Nanobody replacements against an ABC transporter G family member 23-like protein

A tyrosine sits on a loop of the target, an ABC transporter G family member 23-like protein from Euteleosteomorpha, close to two phenylalanines and an aspartate. A nanobody lies against this patch. All structures and binding outcomes here come from computation, with no experiment behind them.

Target sequence: MATEAAAADDAATTGGPPEYTEMEEQLAEGRMKADEEAPPPSPGLGGSAIRCREVCRSYGELKVLNNLNLTVPQGQIYGLLGPSGCGKTTLLKCIVGTLKISRGHISVLGKPPAFPGHQVPGRMVGYMPQDLALYNEFTISDTLTFFGRIHGLSSKDTQARMDFLVDFLDLPQKSKLVRNLSGGQKRRVSLGAALLQNPQLLILDEPTVGVDPVLRAKIWQHLVEIVKTGKVSVVITTHYIEEARQANV

Starting nanobody: QVQLQESGGGLVQPGGSLTLSCAASGYTRSIIQSGWFRQAPGKENEGVAAIVIAIGKTTYADSVKGRFTISRDNAKDTVYLRMNSLKPEDTAIYYCASATQLANSRDEYDYWGQGTQVTVSS

Folding the sequences together gives this model.
């Protein structure tokens, strides 16, 4: 297996829940292998936030996802470990519903992604993509307000969430333009946008890259706290083995 | 599907004012951003003003800052361009455009009106 399943060989040294990692390479380099068993459901008694069955996605002749099976339990932080370019981003986009699969089935919060009225993509899912997709001409305030409004938060709720997130993520002044932010600051703004709507499912693509260890621990602790409610599920991609081992709580 | 209809164009003297309207119909809930573009004879199509619907943020071309104002009436799905202190160089066909995602350039706008002529001359 070409995934960080080699790094997950350490899973044999713990009694914790198995970590499922199945990723493909960049379009030119590889495919995801899909032979792993689904993990058991988390607390919350048999619910699954995401279920993928025999999922295939191709770009021309290149099969990026090849019969992928994945089950993400409800109410947990589920870690996806794998090398850069192994298809993690493609998988996340299919789960969110911004890319169509070629074959197979995906269920997200009980229905297929992009099912009419499901709000996936939409309010039900907070998505922090790898490519961030932020607008250079927006300030931080514009960015967070925009996401609050398109997801139907009141102005009062949006402001309260923004004030919390600016402090929590150590963001610079809200009046600062996105084009003037460092890459790490842009990532933290994107993470803030994903957290803003209080979604039932968070999908975070390498959210702590370029973040100092203190803030990384703070972010991780926050994710742990919100999944404890049993109402929030998190999928996080990381190449950092210690974060992957702390997932699935 | 969204359809856009401009109105309000015409002839005006230098220094005068004019307000353009752009009424949207169809599935207007898909519109994230609206803008005005213009095409003068012999020149390339250029962006004039844009507004991000959800937050009301506006942007303007340098040539019109302080003279033009873009605004939106959310209840009517109508976008306006109020043009003050008009100059002969503002003469152009003005087009309303809408995008279903945030747009940085003309190519990212999805729906276009037919255009309305604005002529500034004595």
């Amino acid at each position: 297996m070409a995934t960080e399943a080699a790094a997950a060989d350490d899973a044999a040294t713990t009694g914790g829940p198995p970590e499922y990692t199945e990723m493909e390479e960049q379009l030119a380099e590889g495919r995801m292998k899909a032979d792993e068993e689904a993990p058991p459901p988390s607390p919350g008694l048999g619910g699954s936030a995401i279920r993928c069955r025999e999922v295939c996605r191709s770009y021309g002749e290149l099969k990026v996802l090849n019969n992928l099976n994945l089950t993400v339990p409800q109410g947990q932080i589920y870690g996806l470990l794998g090398p850069s370019g192994c298809g993690k981003t493609t998988l996340l986009k299919c789960i969110v519903g911004t890319l169509k699969i070629s074959r197979g089935h995906i269920s997200v919060l009980g229905k297929p992604p992009a099912f009419p009225g499901h709000q996936v993509p939409g309010r039900m899912v907070g998505y922090m993509p790898q490519d961030l997709a932020l607008y250079n001409e927006f300030t931080i305030s514009d960015t967070l307000t925009f996401f609050g409004r398109i997801h139907g938060l009141s102005s009062k709720d949006t402001q309260a969430r923004m004030d919390f997130l600016v402090d929590f993520l150590d963001l610079p002044q809200k009046s600062k333009l996105v084009r003037n932010l460092s890459g790490g600051q842009k990532r933290r703004v994107s993470l803030g946008a994903a957290l803003l709507q209080n979604p039932q499912l968070l999908i975070l693509d390498e959210p702590t890259v370029g973040v100092d260890p203190v803030l990384r621990a703070k972010i991780w602790q926050h994710l742990v706290e919100i999944v404890k409610t049993g109402k929030v599920s998190v999928v996080i991609t990381t190449h950092y083995i210690e974060e992957a081992r702390q997932a699935n709580v | 599907q969204v359809q856009l209809q401009e109105s309000g164009g015409g002839l005006v003297q230098p220094g005068g004012s004019l307000t353009l309207s752009c009424a949207a119909s169809g599935y207007t809930r898909s519109i994230i951003q609206s803008g005005w573009f213009r095409q003068a004879p012999g020149k390339e199509n250029e962006g004039v003003a844009a507004i991000v619907i959800a937050i009301g943020k506006t942007t303007y071309a340098d040539s019109v800052k302080g003279r033009f104002t873009i605004s939106r009436d959310n209840a009517k799905d109508t976008v306006y361009l109020r043009m003050n202190s008009l100059k002969p160089e503002d003469t152009a066909i003005y087009y309303c455009a809408s995008a279903t995602q945030l747009a940085n350039s003309r190519d990212e706008y999805d729906y276009w009106g037919q255009g309305t002529q604005v002529t500034v001359s004595s």

Numbering is sequential along each chain, not by an antibody scheme. At the start, the binder's CDR1 and CDR2 loops meet the target's Phe146, CDR2 also covers Phe138 and Asp142, and CDR3 reaches Tyr135 and both phenylalanines. Each candidate is made from and compared with the template, the best design so far.

Candidate 1. Does K57I leave binding intact? Result: Yes, and it greatly improves predicted binding. The binder's Lys57, in CDR2, packs against the target's Phe138 and Asp142 and forms a salt bridge with the aspartate. Isoleucine gives up the bridge but touches both residues. Elsewhere, the binder's Gln33 and Val52 gain contact with target Tyr135, and its Ile55 with target Arg149, so the benefit may come from how the neighbours settle. This becomes the template.

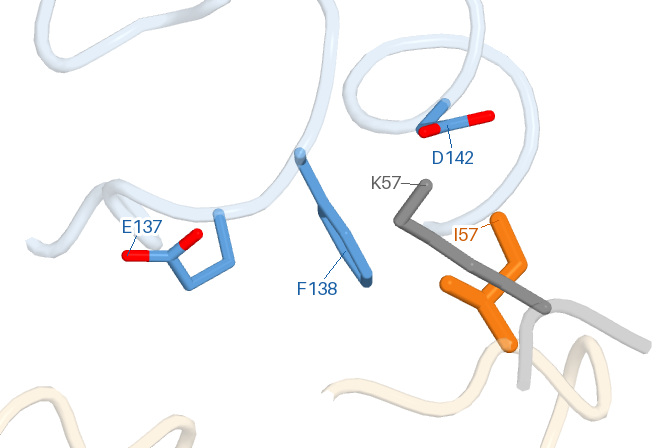
K57I beside target Glu137, Phe138 and Asp142, with the old side chain gray, the new one orange and the target's residues blue. Only one of the repeated predictions is pictured each time, with dashes for its possible hydrogen bonds; the text follows the consensus of the predictions, so the two can differ.

Candidate 2. Is T59L likely to strengthen, weaken or preserve binding? Result: It weakens it sharply, by this estimate. The binder's Thr59, in CDR2, rests against the target's Glu137; with leucine, no reliable binding arrangement emerges. A small polar side chain may suit this acidic neighbour better than a larger, oily one. The template stays.

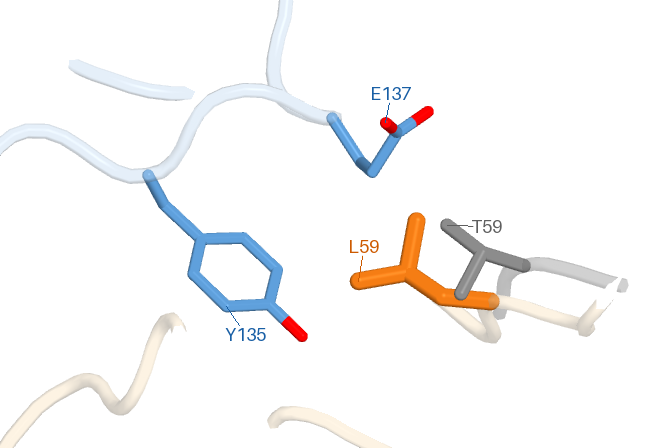
T59L near target Tyr135 and Glu137.

Candidate 3. How does I31L+I55L+Q101S rate as a modification? Result: Harmful to predicted binding. Binder positions 31 (CDR1) and 101 (CDR3) have no lasting target contact before or after. In CDR2, Ile55 spans the target's Phe138, Asp142, Thr145, Phe146 and Arg149, while Leu55 here misses Phe138 and Thr145. Thinner packing could explain the decline, but no replacement is isolated. The template is unchanged.

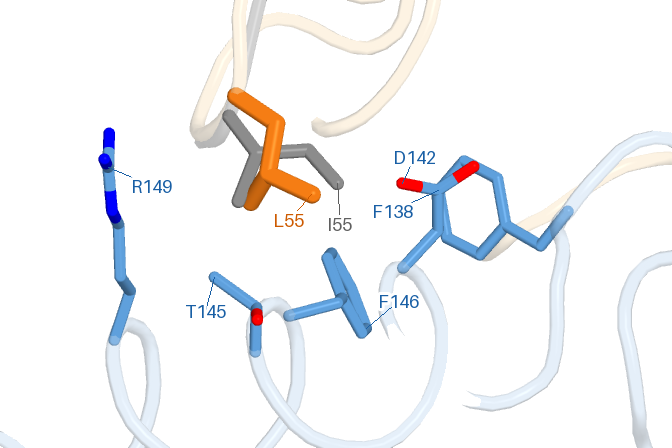
I55L among target Phe138, Asp142, Thr145, Phe146 and Arg149.

Candidate 4. With I31L alone, would the complex be more or less stable? Result: About equally stable, as modelled. Neither side chain engages the target consistently. The binder's Gln33 loses a hydrogen bond to target Tyr135, and its Ile55 loses touch with target Asp142, at no evident cost. I31L alone therefore seems not to explain the previous decline. It is not kept.

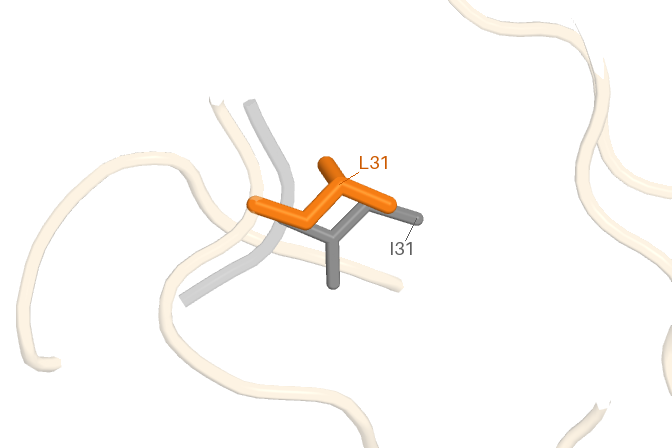
I31L, with no target residue close enough to be drawn.

Candidate 5. Does I55R+L102I+A103L leave binding intact? Result: No, it severely impairs predicted binding. In the binder's CDR3, Leu102 touches the target's Tyr135, Phe138 and Phe146, and Ala103 grazes Tyr135. The candidate cannot be placed with confidence. Arginine at 55 would bring positive charge near target Arg149, and the other replacements reshape the packing against the rings; any could be responsible. None is retained.

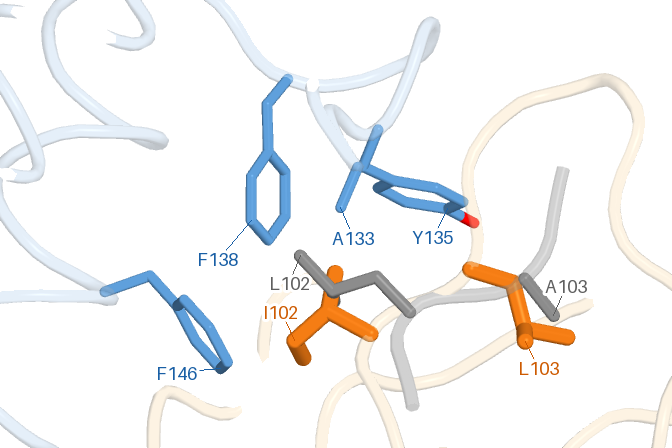
L102I+A103L laid onto the earlier design's pose, with target Ala133, Tyr135, Phe138 and Phe146.

Candidate 6. What is the best estimate of N104Q's effect on binding? Result: It is predicted to weaken it greatly. The binder's Asn104, in CDR3, hydrogen-bonds to the backbone of target Leu134 and Asn136 and packs against Tyr135 and Asn136. Glutamine offers the same amide on a longer chain, yet yields no dependable pose. Backbone bonds demand precise geometry, so length probably matters. Asn104 stays.

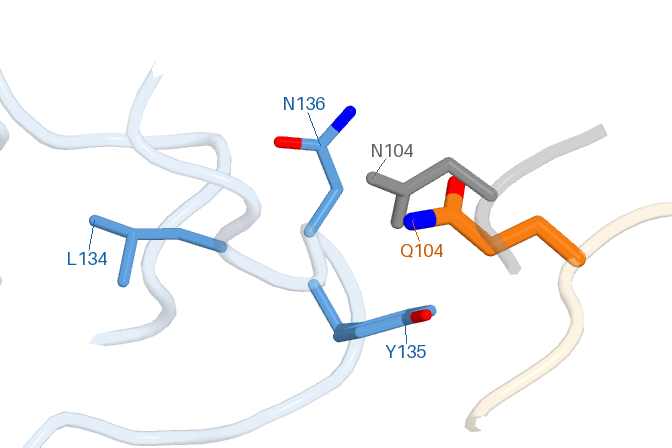
N104Q beside target Leu134, Tyr135 and Asn136.

Candidate 7. How should A50G+A54S+N104R be rated? Result: Very harmful, most likely. In the binder's CDR2, Ala50 just brushes target Tyr135, while Ala54 lies on Phe146 and hydrogen-bonds through its backbone to Arg149. The candidate finds no convincing placement. Losing Asn104's bonds is a plausible cause, although flexible glycine and polar serine may contribute. The template holds.

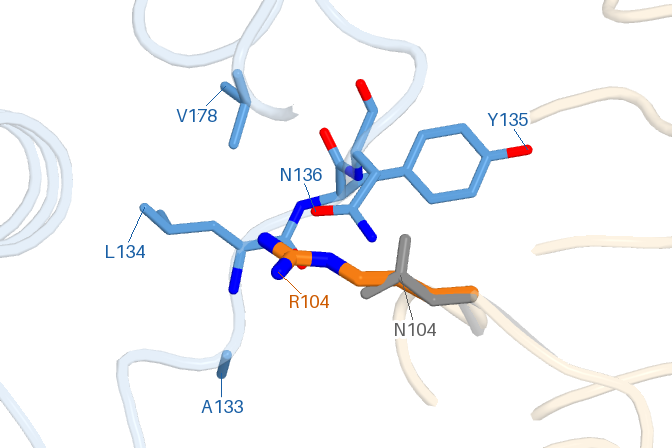
N104R laid onto the earlier design's pose, with target Ala133, Leu134, Tyr135, Asn136 and Val178.

Candidate 8. Would Q33L+V52I+L102K make the complex more or less stable? Result: Far less stable, by prediction. The binder's Gln33, in CDR1, packs against and hydrogen-bonds to target Tyr135; Val52 (CDR2) and Leu102 each touch Tyr135, Phe138 and Phe146. No trustworthy complex emerges. Burying lysine's charge among these rings could be costly, though the other replacements may share the blame. All are dropped.

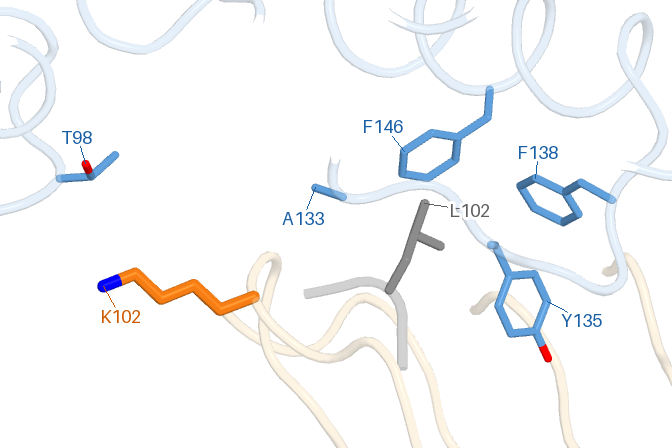
L102K laid onto the earlier design's pose, with target Thr98, Ala133, Tyr135, Phe138 and Phe146.

Candidate 9. Does binding survive N104M? Result: No, it is expected to suffer badly. Methionine cannot reproduce the binder asparagine's hydrogen bonds to the target's loop backbone, and the pose becomes uncertain. Hydrophobic bulk appears to be no substitute for a short amide. The template remains.

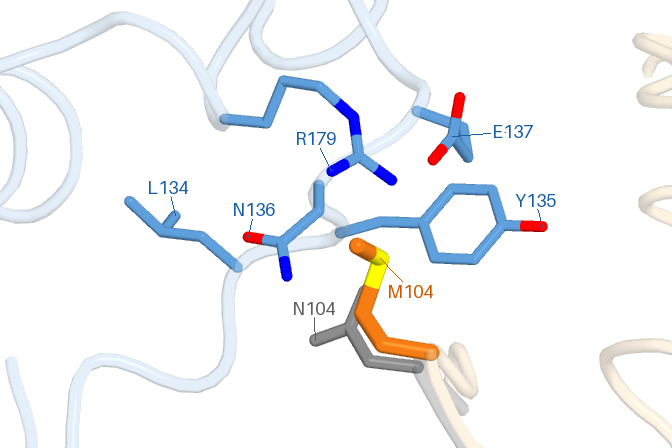
N104M near target Leu134, Tyr135, Asn136, Glu137 and Arg179.

Candidate 10. Does Q33M+I55L+Q101S strengthen, weaken or preserve binding? Result: It strengthens it, by this estimate. The binder's Met33 keeps the packing on target Tyr135 without glutamine's hydrogen bond. Leu55 this time retains all of isoleucine's partners, and Ser101 still has no stable contact. Methionine's flexible, nonpolar chain may suit the ring, but the effect belongs to the combination, which becomes the template.

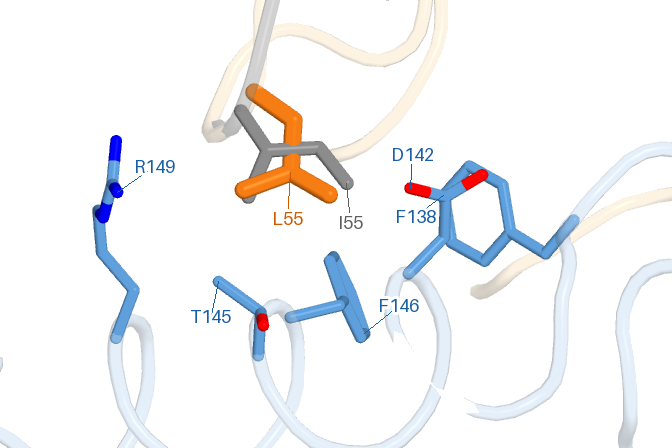
I55L with target Phe138, Asp142, Thr145, Phe146 and Arg149.

Candidate 11. How does A54S+I57V+L102I rate? Result: Strongly harmful, most likely. These binder positions cover the target's three rings and Asp142, and the candidate has no well-defined pose. Serine adds polarity beside Phe146, valine shortens the reach toward Phe138, and isoleucine branches closer to the backbone than leucine. Each might disturb a close fit. The template is retained.

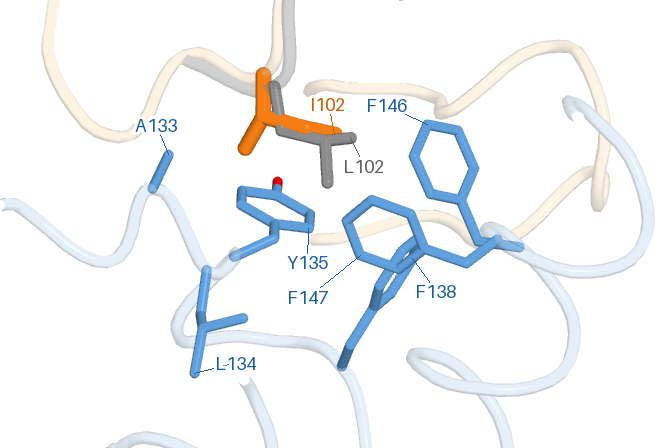
L102I among target Ala133, Leu134, Tyr135, Phe138, Phe146 and Phe147.

Candidate 12. If N104Q goes into this newer template, is the complex more or less stable? Result: Much less stable, as computed. The binder's Gln104 keeps the packing and the bond to target Leu134's backbone, but its hydrogen bond to Asn136 no longer goes to the backbone. That small difference does not fully explain so large a drop. Asn104 stays again.

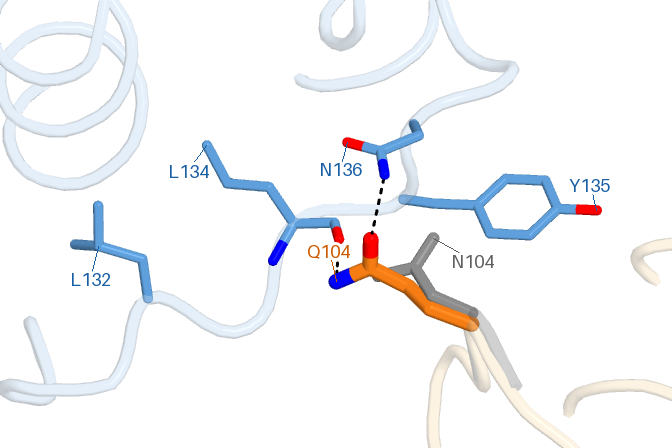
N104Q with the old binder laid onto the new pose, beside target Leu132, Leu134, Tyr135 and Asn136.

Candidate 13. Does V52F+I57M+T59E leave binding intact? Result: No, it impairs predicted binding, and the pose shifts. Binder position 52 loses target Phe146, 57 loses Asp142, and 55 loses Phe138. Glu59 touches Tyr135 but lacks threonine's hydrogen bond to it and its contact with Glu137. New contacts, from binder Tyr27, Ala54 and Leu102 to target Ala114, Ile150 and Leu134 respectively, do not compensate. Crowding at 52 or charge repulsion at 59 may be responsible. The template stands.

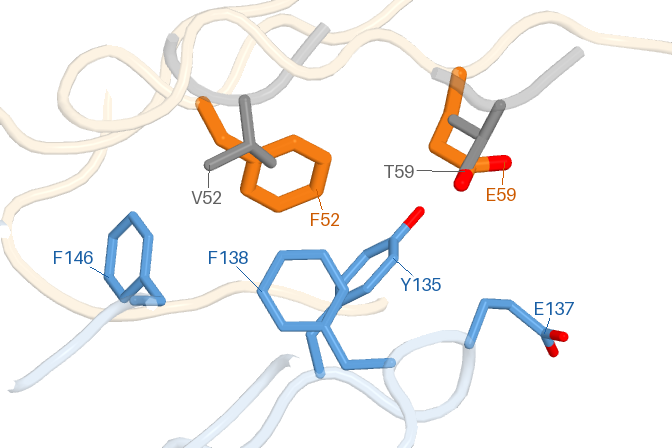
V52F+T59E with target Tyr135, Glu137, Phe138 and Phe146.

Candidate 14. Is S34M+I57K likely to strengthen, weaken or preserve binding? Result: It strengthens it, according to the prediction. The binder's Lys57 restores the salt bridge to target Asp142 and still packs on Phe138, while its Leu55 loses target Thr145. Position 34, in CDR1, has no regular target contact either way, so any effect is presumably indirect. Since removing this lysine helped earlier, its value may depend on its surroundings, or Met34 may supply the gain. The pair enters the template.

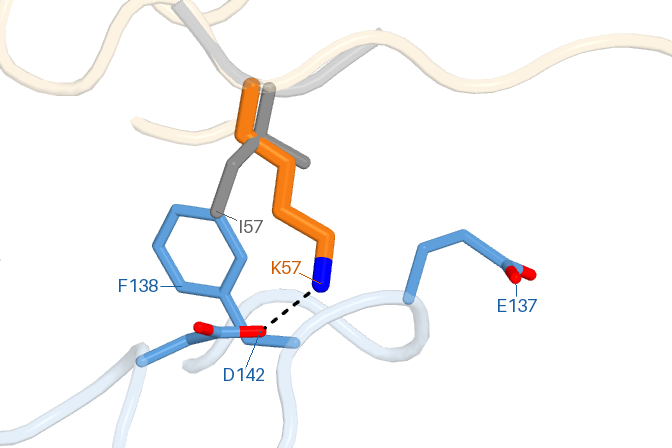
I57K beside target Glu137, Phe138 and Asp142.

Candidate 15. How does A54Y+L55Q+L102V rate? Result: Very harmful to predicted binding. The three binder positions leave the aromatic patch as the nanobody takes a different pose. Tyr54 meets target Gly85; Gln55 touches Leu62 and bonds to Gly85's backbone; Val102 packs on Tyr59 and Val64 and bonds through its backbone to Arg57. Changing size and polarity together probably spoils the original fit. The template is kept.

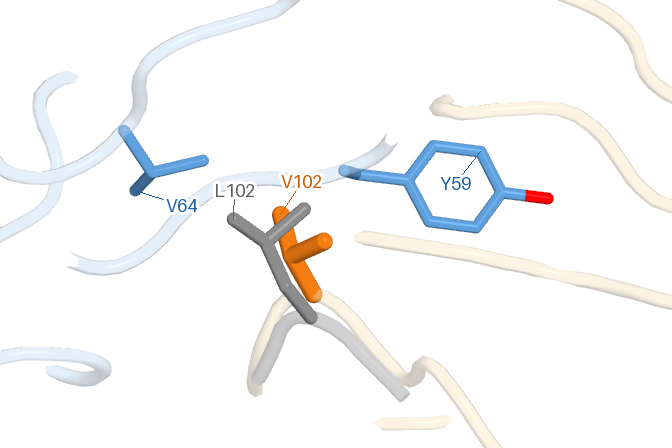
L102V with the old binder laid onto the new pose, beside target Tyr59 and Val64.

The best design overall is candidate 14, which differs from the start by Q33M+S34M+I55L+Q101S. Its modelled interface is confident, and its predicted binding is far better than the starting nanobody's.

Final nanobody: QVQLQESGGGLVQPGGSLTLSCAASGYTRSIIMMGWFRQAPGKENEGVAAIVIALGKTTYADSVKGRFTISRDNAKDTVYLRMNSLKPEDTAIYYCASATSLANSRDEYDYWGQGTQVTVSS

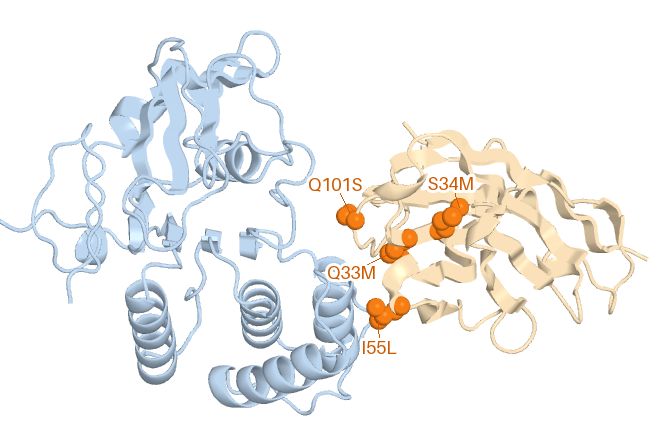
The whole final complex, with the target pale blue, the binder pale orange and the side chains that differ from the start as orange spheres.

What does this target want? The predictions favor nonpolar cover for its Tyr135, Phe138 and Phe146. The binder's Val52 and Leu102 touch all three, Met33 lies on Tyr135, and Ile32, Ala54 and Leu55 cover Phe146. At binder position 57, isoleucine and lysine each appear in improved designs, with lysine pairing with target Asp142.

The predictions also favor short polar side chains along the target's loop: binder Asn104 for the backbone of Leu134 and Asn136, and Thr59 for Tyr135 and Glu137. They argue most clearly against a longer residue at 104 or leucine at 59. Extra bulk at 52 or 54, charged or polar residues at 55, and changes to Leu102 also look risky, though these appear only in combinations.